# Fitting a nanobody to a DUF4258 protein

How do you grip a surface where aromatic rings lie among charged side chains? The rings favor nonpolar cover, but covering a charge costs it water, so it needs a polar partner. That was the problem posed by this DUF4258 domain-containing protein from Hyphomicrobiales. Every structure and outcome here was computed, and nothing was measured.

The target sequence: MAFENEAGRLRRIARRGTIFFTNHAEIERKKDGIEKLDVINVLGRCTVSLVEVNKENGEEEWRAEGTDNDGRKITAVVVAYEDVAEVKIVTTWANKK

The starting nanobody, numbered sequentially along its chain: QVQLVESGGGLVQPGGSLRLSCAASGIIFSLSSAGWYRQAPGKQRELVARSNSLGETSYADSVKGRFTISRDNDKSTVYLQMNSLKPEDTAVYYCNIIYAVNVGGVGGESWGQGTQVTVSS

The two are predicted to dock like this:
């Protein structure tokens, strides 16, 4: 699988670290009826499908994907601050079926 | 409303020191994650240092041993002590705060407007 090293590292931080939501992520999750806990649970067992550098701030963004406890597919774009055990949720949405 | 006020930049000779400050209001600062970024002309902004709410820190390799991030929760302020400054440290430095406004809930992210650091002989 692509980016399994990133996925393993993200799952670990999501289970033991601190997860922050940006203003944009709060807006986007509410549009799709996603609770913060849904995102946290998904990140604890996610895969990572894309790694890109954000041109505006130089941060490496990971696209994390998984299914919440209700079976809904959720995607989050995150930045992992591994040395300080933090994850920033840049945005998140539910995949439409 | 969340406000970030940066200060402490300026012109300094190589080998010199500066201390940047970023004072935050409108947040629960003790629960915040704080960081310093920099952007030189024509270059992408880069993370310089980060401090979590527990006081753990992280640094870019290029500044390890020379720069120290610290925080004062009583003043709601994060600092960047920059020692042994080099011309390649010349950049606009930005404060970044990821914060909560209440326990267990609403938060956000804010950036300062930037402060210029120039290291020139």
């Amino acid at each position: 699988m692509a980016f399994e090293n990133e996925a393993g590292r993200l799952r670990r931080i999501a289970r033991r670290g601190t997860i922050f939501f940006t203003n944009h992520a709060e807006i986007e999750r509410k549009k799709d009826g996603i609770e913060k806990l849904d995102v946290i649970n998904v990140l604890g067992r996610c895969t990572v499908s894309l790694v890109e550098v954000n041109k505006e701030n130089g941060e490496e963004e990971w696209r994390a994907e998984g299914t919440d406890n209700d079976g809904r597919k959720i995607t989050a774009v995150v930045v992992a601050y591994e040395d300080v055990a933090e994850v920033k949720i840049v945005t998140t949405w539910a995949n439409k079926k | 409303q969340v406000q970030l006020v940066e200060s402490g930049g300026g012109l300094v000779q190589p080998g010199g020191s500066l201390r940047l400050s970023c004072a935050a209001s409108g947040i629960i600062f003790s629960l915040s994650s704080a960081g310093w970024y920099r952007q030189a002309p024509g270059k992408q902004r880069e993370l310089v240092a980060r401090s979590n709410s527990l006081g753990e820190t992280s640094y870019a390799d290029s500044v390890k041993g020379r720069f120290t991030i610290s925080r004062d929760n009583d003043k709601s302020t994060v600092y960047l002590q920059m020692n042994s400054l080099k011309p390649e440290d010349t950049a606009v430095y930005y404060c970044n705060i990821i914060y909560a406004v209440n326990v267990g809930g609403v938060g956000g992210e804010s950036w300062g407007q930037g402060t210029q650091v120039t290291v020139s002989s």

At the outset, the binder's CDR3 lay against target Phe20 and Lys88, CDR2 met Tyr81 through Glu86, and the framework reached Asn54 through Glu59. Each candidate was built on the reference, the best design so far, and compared with it.

## Ser53Tyr/Ile98Phe

Binder Ser53 grazed target Glu86, while Ile98 packed on Phe20 and Lys88. Owing to these mutations, the predicted complex weakened. No reliable pose emerged; either new ring may have been too bulky.

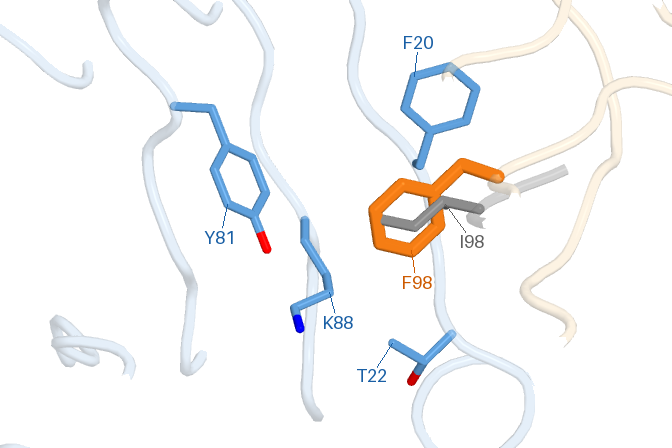
Ile98Phe by target Phe20 and Lys88, with the old side chain gray, the new orange and the target blue. Dashes in these pictures mark polar contacts in a single prediction; the text goes by what most predictions agree on, which may be fewer bonds.

## Arg50Asn/Thr57Met/Gly108Tyr

Binder Arg50 rested on target Tyr81, Thr57 brushed Val84, and Gly108 skimmed Phe21 through Asn23. The prediction was greatly reduced binding. The placement became uncertain, perhaps because asparagine was too short to cover Tyr81, though three positions changed together.

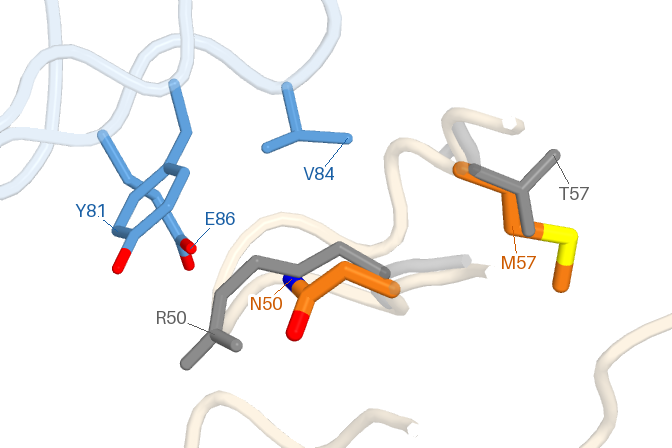
Arg50Asn/Thr57Met on the earlier pose, near target Tyr81 and Val84.

## Ser58Arg/Gly105Leu/Val106Thr

Binder Ser58 hydrogen-bonded to target Asp83, the Gly105 backbone bonded to Lys36, and Val106 brushed that lysine. In this variant, the modelled hold was far weaker, with no dependable pose. Arginine beside aspartate sounds attractive, but it may not have fitted, or the loop may have needed its glycine.

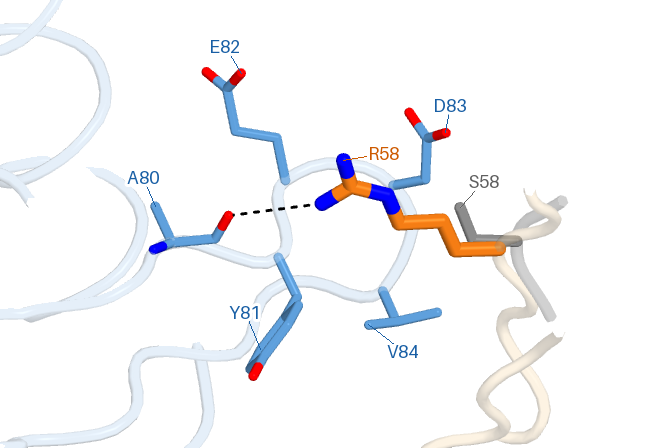
Ser58Arg beside target Asp83.

## Ile98Leu/Gly108Tyr

Binder Ile98 lay on target Phe20 and Lys88, and Gly108 lightly touched Phe21 through Asn23. Frankly, this mutant looked like a step backward in the prediction. Its pose was unresolved, so no contacts could explain why.

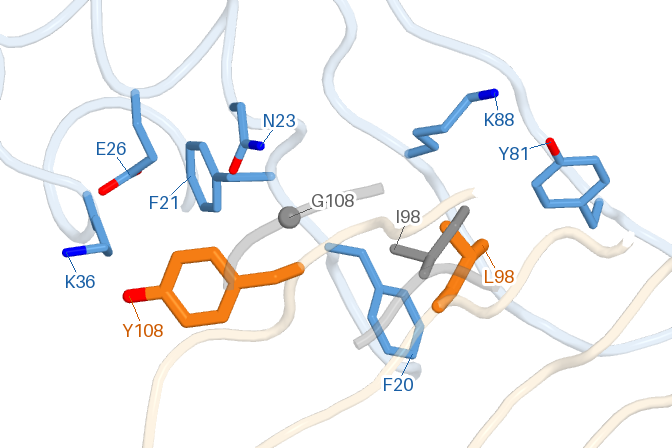
Ile98Leu/Gly108Tyr near target Phe20, Asn23 and Lys88.

## Gly108Thr/Glu109Ser

Next to the lightly engaged Gly108, binder Glu109 packed on target Thr22, bonded through its backbone to Asn23, and formed a salt bridge with Lys88. With these mutations, the computed complex weakened sharply and had no trustworthy pose. Serine cannot supply that salt bridge, a plausible cause, although the threonine may have contributed.

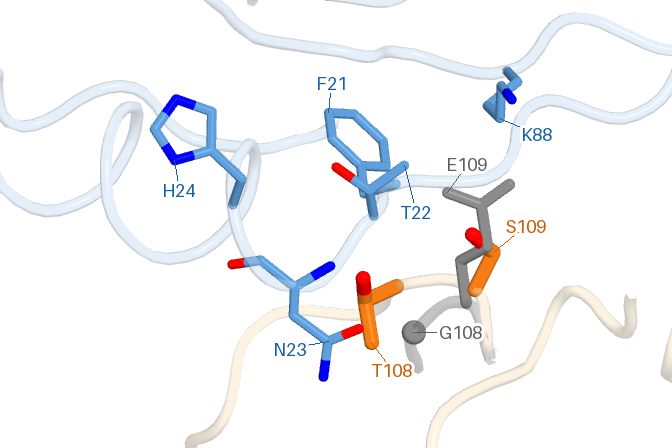
Gly108Thr/Glu109Ser on the earlier pose, near target Thr22 and Lys88.

## Arg50Leu

This candidate changed only binder Arg50, which lay against target Tyr81. The predicted verdict was much poorer binding, without a settled pose. Here one mutation was enough, so nonpolar bulk apparently could not replace arginine. Its reach, or a positive charge near a ring and several acids, probably mattered.

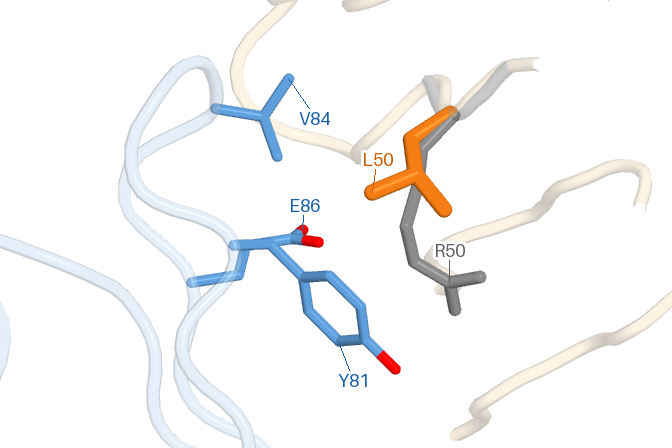
Arg50Leu on the earlier pose, beside target Tyr81.

## Ser53Arg/Ala100Leu/Val106Gly

Binder Ser53 and Val106 grazed target Glu86 and Lys36, respectively, and Ala100 had no steady partner. In this variant, the predicted hold was stronger, and it became the reference. Arg53 brushed Thr18 and Glu86, Gly106 brushed Glu26 and Lys36, and Leu100 still lacked a lasting contact. Charge complementarity or loop freedom may have helped, but such light contacts explained little.

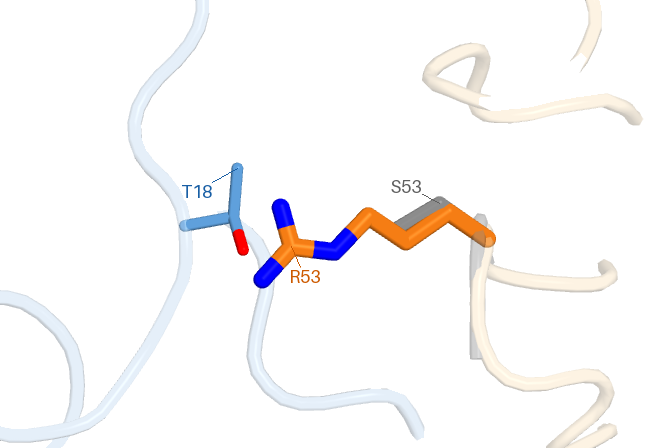
Ser53Arg near target Thr18.

## Ser32Arg/Gly105Ala/Gly106Leu

Binder Ser32 skimmed target Phe20, Gly105 bonded through its backbone to Lys36, and Gly106 lay lightly against Glu26 and Lys36. This mutant looked like a large computed setback, with no clear placement. Losing two glycines may have restricted the loop, or arginine may have crowded Phe20.

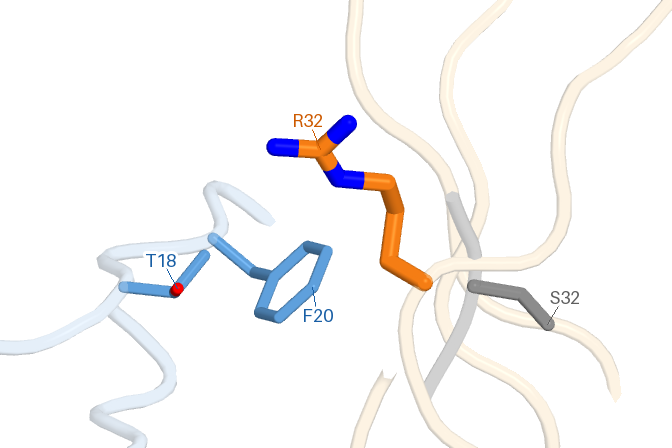
Ser32Arg on the earlier pose, near target Thr18 and Phe20.

## Ser33Asn/Ile98Gln/Tyr99Glu

Binder Ser33 packed on target Phe20 and hydrogen-bonded to Glu86. Ile98 now touched Phe20, Tyr81 and Lys88, while Tyr99 grazed Phe20 and Asn23. Owing to this trio, the modelled complex weakened greatly and its pose became unreliable. Putting more polar groups around Phe20 probably spoiled its cover.

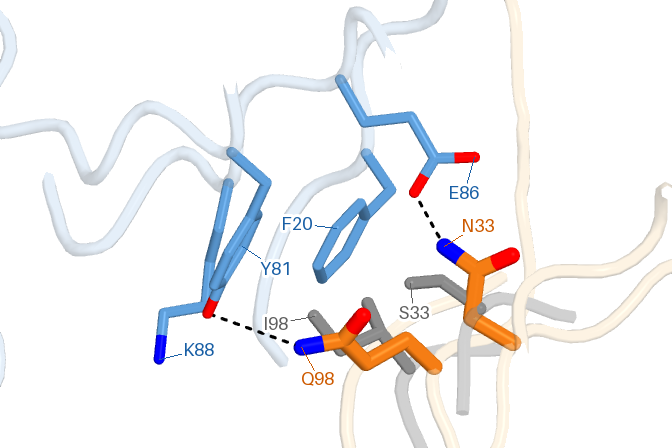
Ser33Asn/Ile98Gln among target Phe20, Glu86 and Lys88.

## Ser33Tyr/Arg50Glu/Gly107Met

Binder Ser33 met target Phe20 and Glu86, Arg50 met Tyr81, and Gly107 skimmed Phe21 through Asn23. The prediction called for far weaker binding and offered no firm pose. Reversing a charge near the target's acids was one suspect, and forcing a ring into serine's space was another.

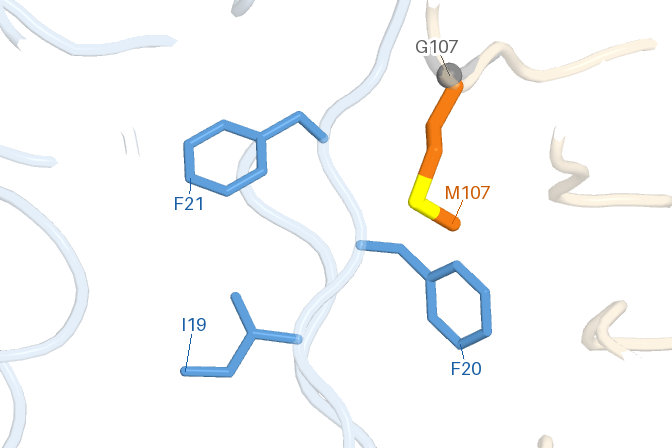
Gly107Met on the earlier pose, near target Ile19, Phe20 and Phe21.

## Ile98Leu/Gly108Tyr with Arg53, Leu100 and Gly106

This pair returned on the current reference, where binder Ile98 touched target Phe20, Tyr81 and Lys88, and Gly108 grazed Phe21 through Asn23. This time the predicted hold was stronger, and both mutations were kept.

Leu98 packed on Phe20 and Lys88, while Tyr108 only brushed Phe21 and Asn23. Elsewhere, binder Leu47 settled on Tyr81 and Leu100 on Phe20, although Glu109 lost its backbone bond to Asn23. Better cover of the rings may explain the gain. Notice that the same pair had lost earlier: its effect depended on the surrounding sequence.

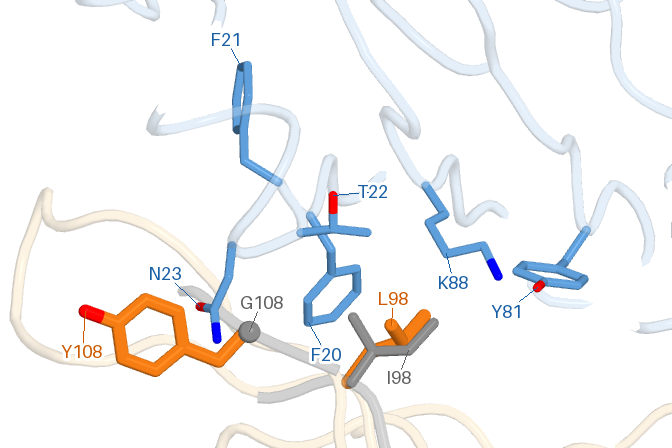
Ile98Leu/Gly108Tyr near target Phe20, Phe21, Asn23 and Lys88.

## Arg50Trp/Ser58His

Binder Arg50 leaned on target Tyr81, and Ser58 hydrogen-bonded to Asp83. Honestly, the prediction made this mutant look far worse, and left its placement in doubt. Rigid rings presumably could not reproduce the fit of a flexible cation and a small hydroxyl.

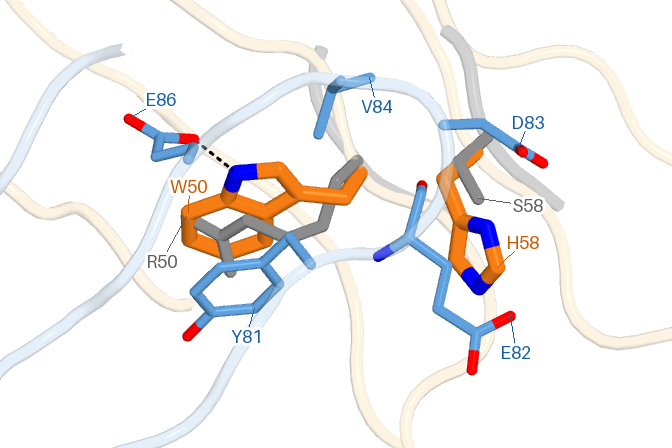
Arg50Trp/Ser58His near target Tyr81 and Asp83.

## Arg53Gln/Leu98Lys

By now binder Arg53 hydrogen-bonded to target Thr18, while Leu98 packed on Phe20 and Lys88. With these mutations, the computed complex weakened severely, leaving no credible pose. A lysine facing Lys88 may have been repelled, and glutamine may have fallen short of Thr18.

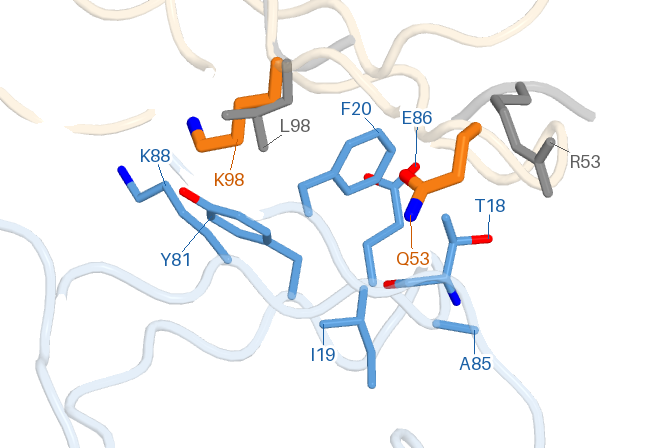
Arg53Gln/Leu98Lys on the earlier pose, near target Thr18, Phe20 and Lys88.

## Glu56Lys/Gly104Asp/Gly106Val

Binder Glu56 grazed target Val84, and neither glycine had a steady partner. The predicted call was much weaker binding.

The pose shifted. Lys56 packed on Asp83 and Val106 on Phe21, while Asp104 stayed free. Binder Gly107 gained backbone bonds to Ile19 and Phe21, and Glu109 gained one to Phe21. However, binder Ser33, Gln44 and Leu47 lost their packing on target Phe20, Gly58 and Tyr81, respectively. The new bonds apparently did not repay those losses.

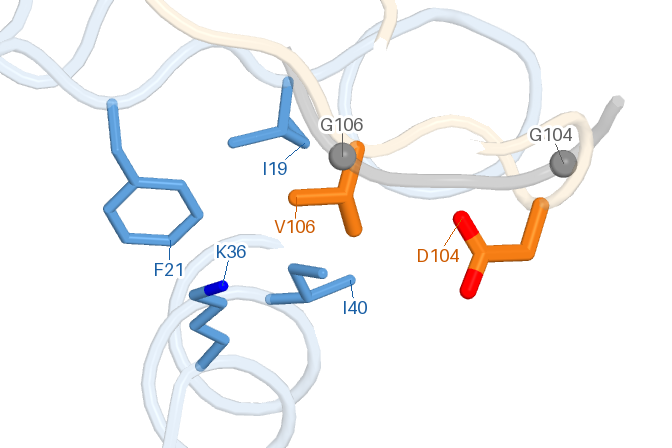
Gly104Asp/Gly106Val near target Phe21 and Lys36, with the old binder laid onto the new pose.

## Ser58Arg/Gly107Leu

Binder Ser58 bonded to target Asp83, and Gly107 brushed Asn23. In this variant, the modelled hold was much weaker and the pose uncertain. Every candidate enlarging either position had lost, which suggested limited room, though neither was changed alone.

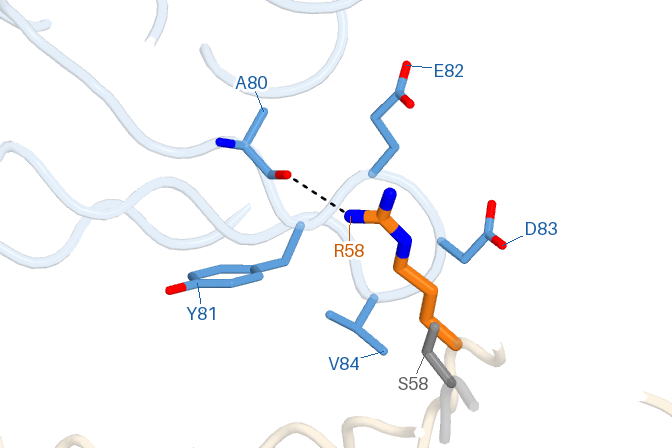
Ser58Arg beside target Asp83 and Val84.

## Tyr99Asn

Binder Tyr99 made only glancing contact with target Phe20. This mutant looked like a predicted improvement and became the reference. Asn99 touched Phe20 just as lightly, but binder Tyr108 gained a backbone hydrogen bond to Asn23. The benefit was probably indirect, with the smaller residue letting CDR3 settle differently.

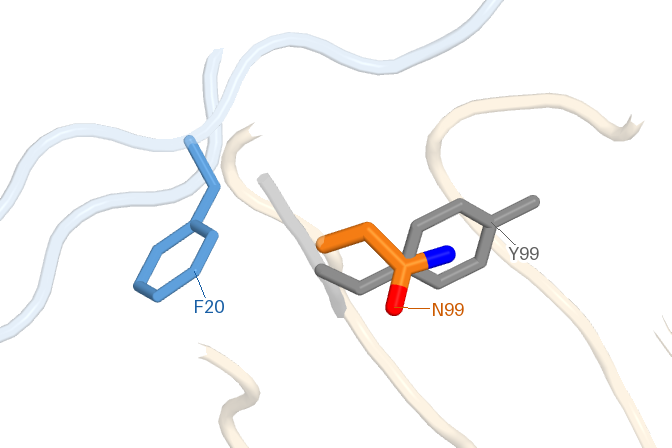
Tyr99Asn near target Phe20.

## Asn102Gly/Val103Pro

Neither binder residue had a steady target contact. Owing to this pair, the predicted complex strengthened, and both were carried forward.

The new residues also stayed clear of the target. Binder Tyr108 gave up its bond to Asn23 and its packing on Thr22 and Glu26, but paired backbones with Phe21. Glu109 picked up packing on Thr22 and regained its backbone bond to Asn23. Glycine and proline often favor turns, so they may have reshaped the loop.

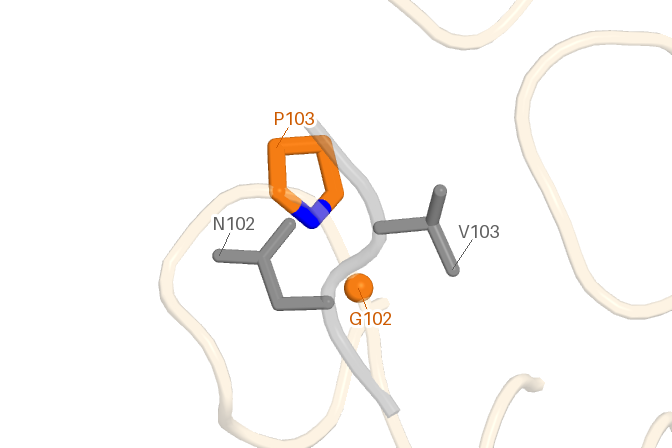
Asn102Gly/Val103Pro, with no target residue close enough to draw.

## Arg50Thr/Leu98Phe

Binder Arg50 still rested on target Tyr81, and Leu98 on Phe20 and Lys88. The prediction was a steep loss of binding, with no convincing pose. Threonine probably lacked arginine's reach and charge, and phenylalanine may have crowded its neighbors.

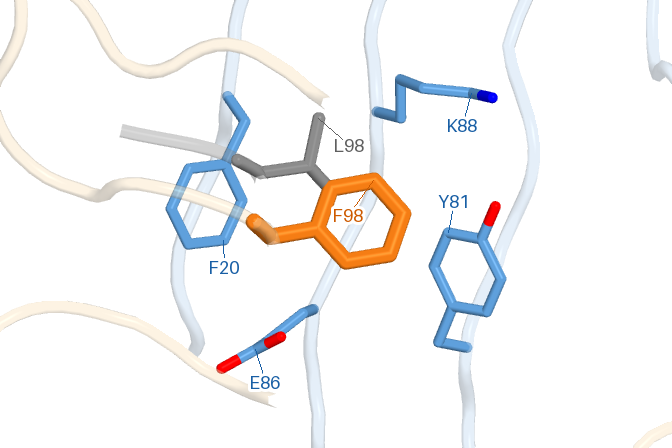
Leu98Phe among target Phe20, Tyr81 and Lys88.

## The resulting design

The best design carried Ser53Arg/Ile98Leu/Tyr99Asn/Ala100Leu/Asn102Gly/Val103Pro/Val106Gly/Gly108Tyr. It was predicted to bind far better than the start, with a confidently modelled interface.

Its sequence: QVQLVESGGGLVQPGGSLRLSCAASGIIFSLSSAGWYRQAPGKQRELVARSNRLGETSYADSVKGRFTISRDNDKSTVYLQMNSLKPEDTAVYYCNILNLVGPGGGGYESWGQGTQVTVSS

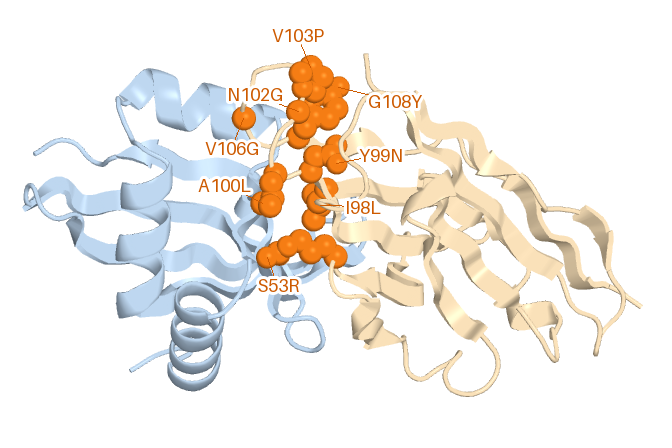
The final complex, with the target pale blue, the binder pale orange and mutated side chains as orange spheres.

## What this target wants

The predictions favored aliphatic cover for the target's rings: binder Leu98 and Leu100 on Phe20, and Leu47 on Tyr81. Arg50 also lay on Tyr81, and every candidate replacing it fared far worse.

Around the rings, they favored matched polar partners: binder Glu109 for target Lys88, Arg53 for Thr18, and small serines at 33 and 58 for Glu86 and Asp83. Binder Tyr37 bonded to target Glu59 and Tyr81, Gln44 to the backbone of Asn54 and Lys55, and Asn52 to that of Val84. Those three were never varied.

In CDR3, the models preferred asparagine over tyrosine at 99, and a Gly102–Pro103 loop with the Tyr108 backbone meeting target Phe21. They disfavored candidates with aromatic or polar residues at 98, bulk at 33 or 58, or replacements for glycines 104 through 107. Most of that evidence came from combined mutations, and as Ile98Leu/Gly108Tyr showed, a verdict could reverse on a new background.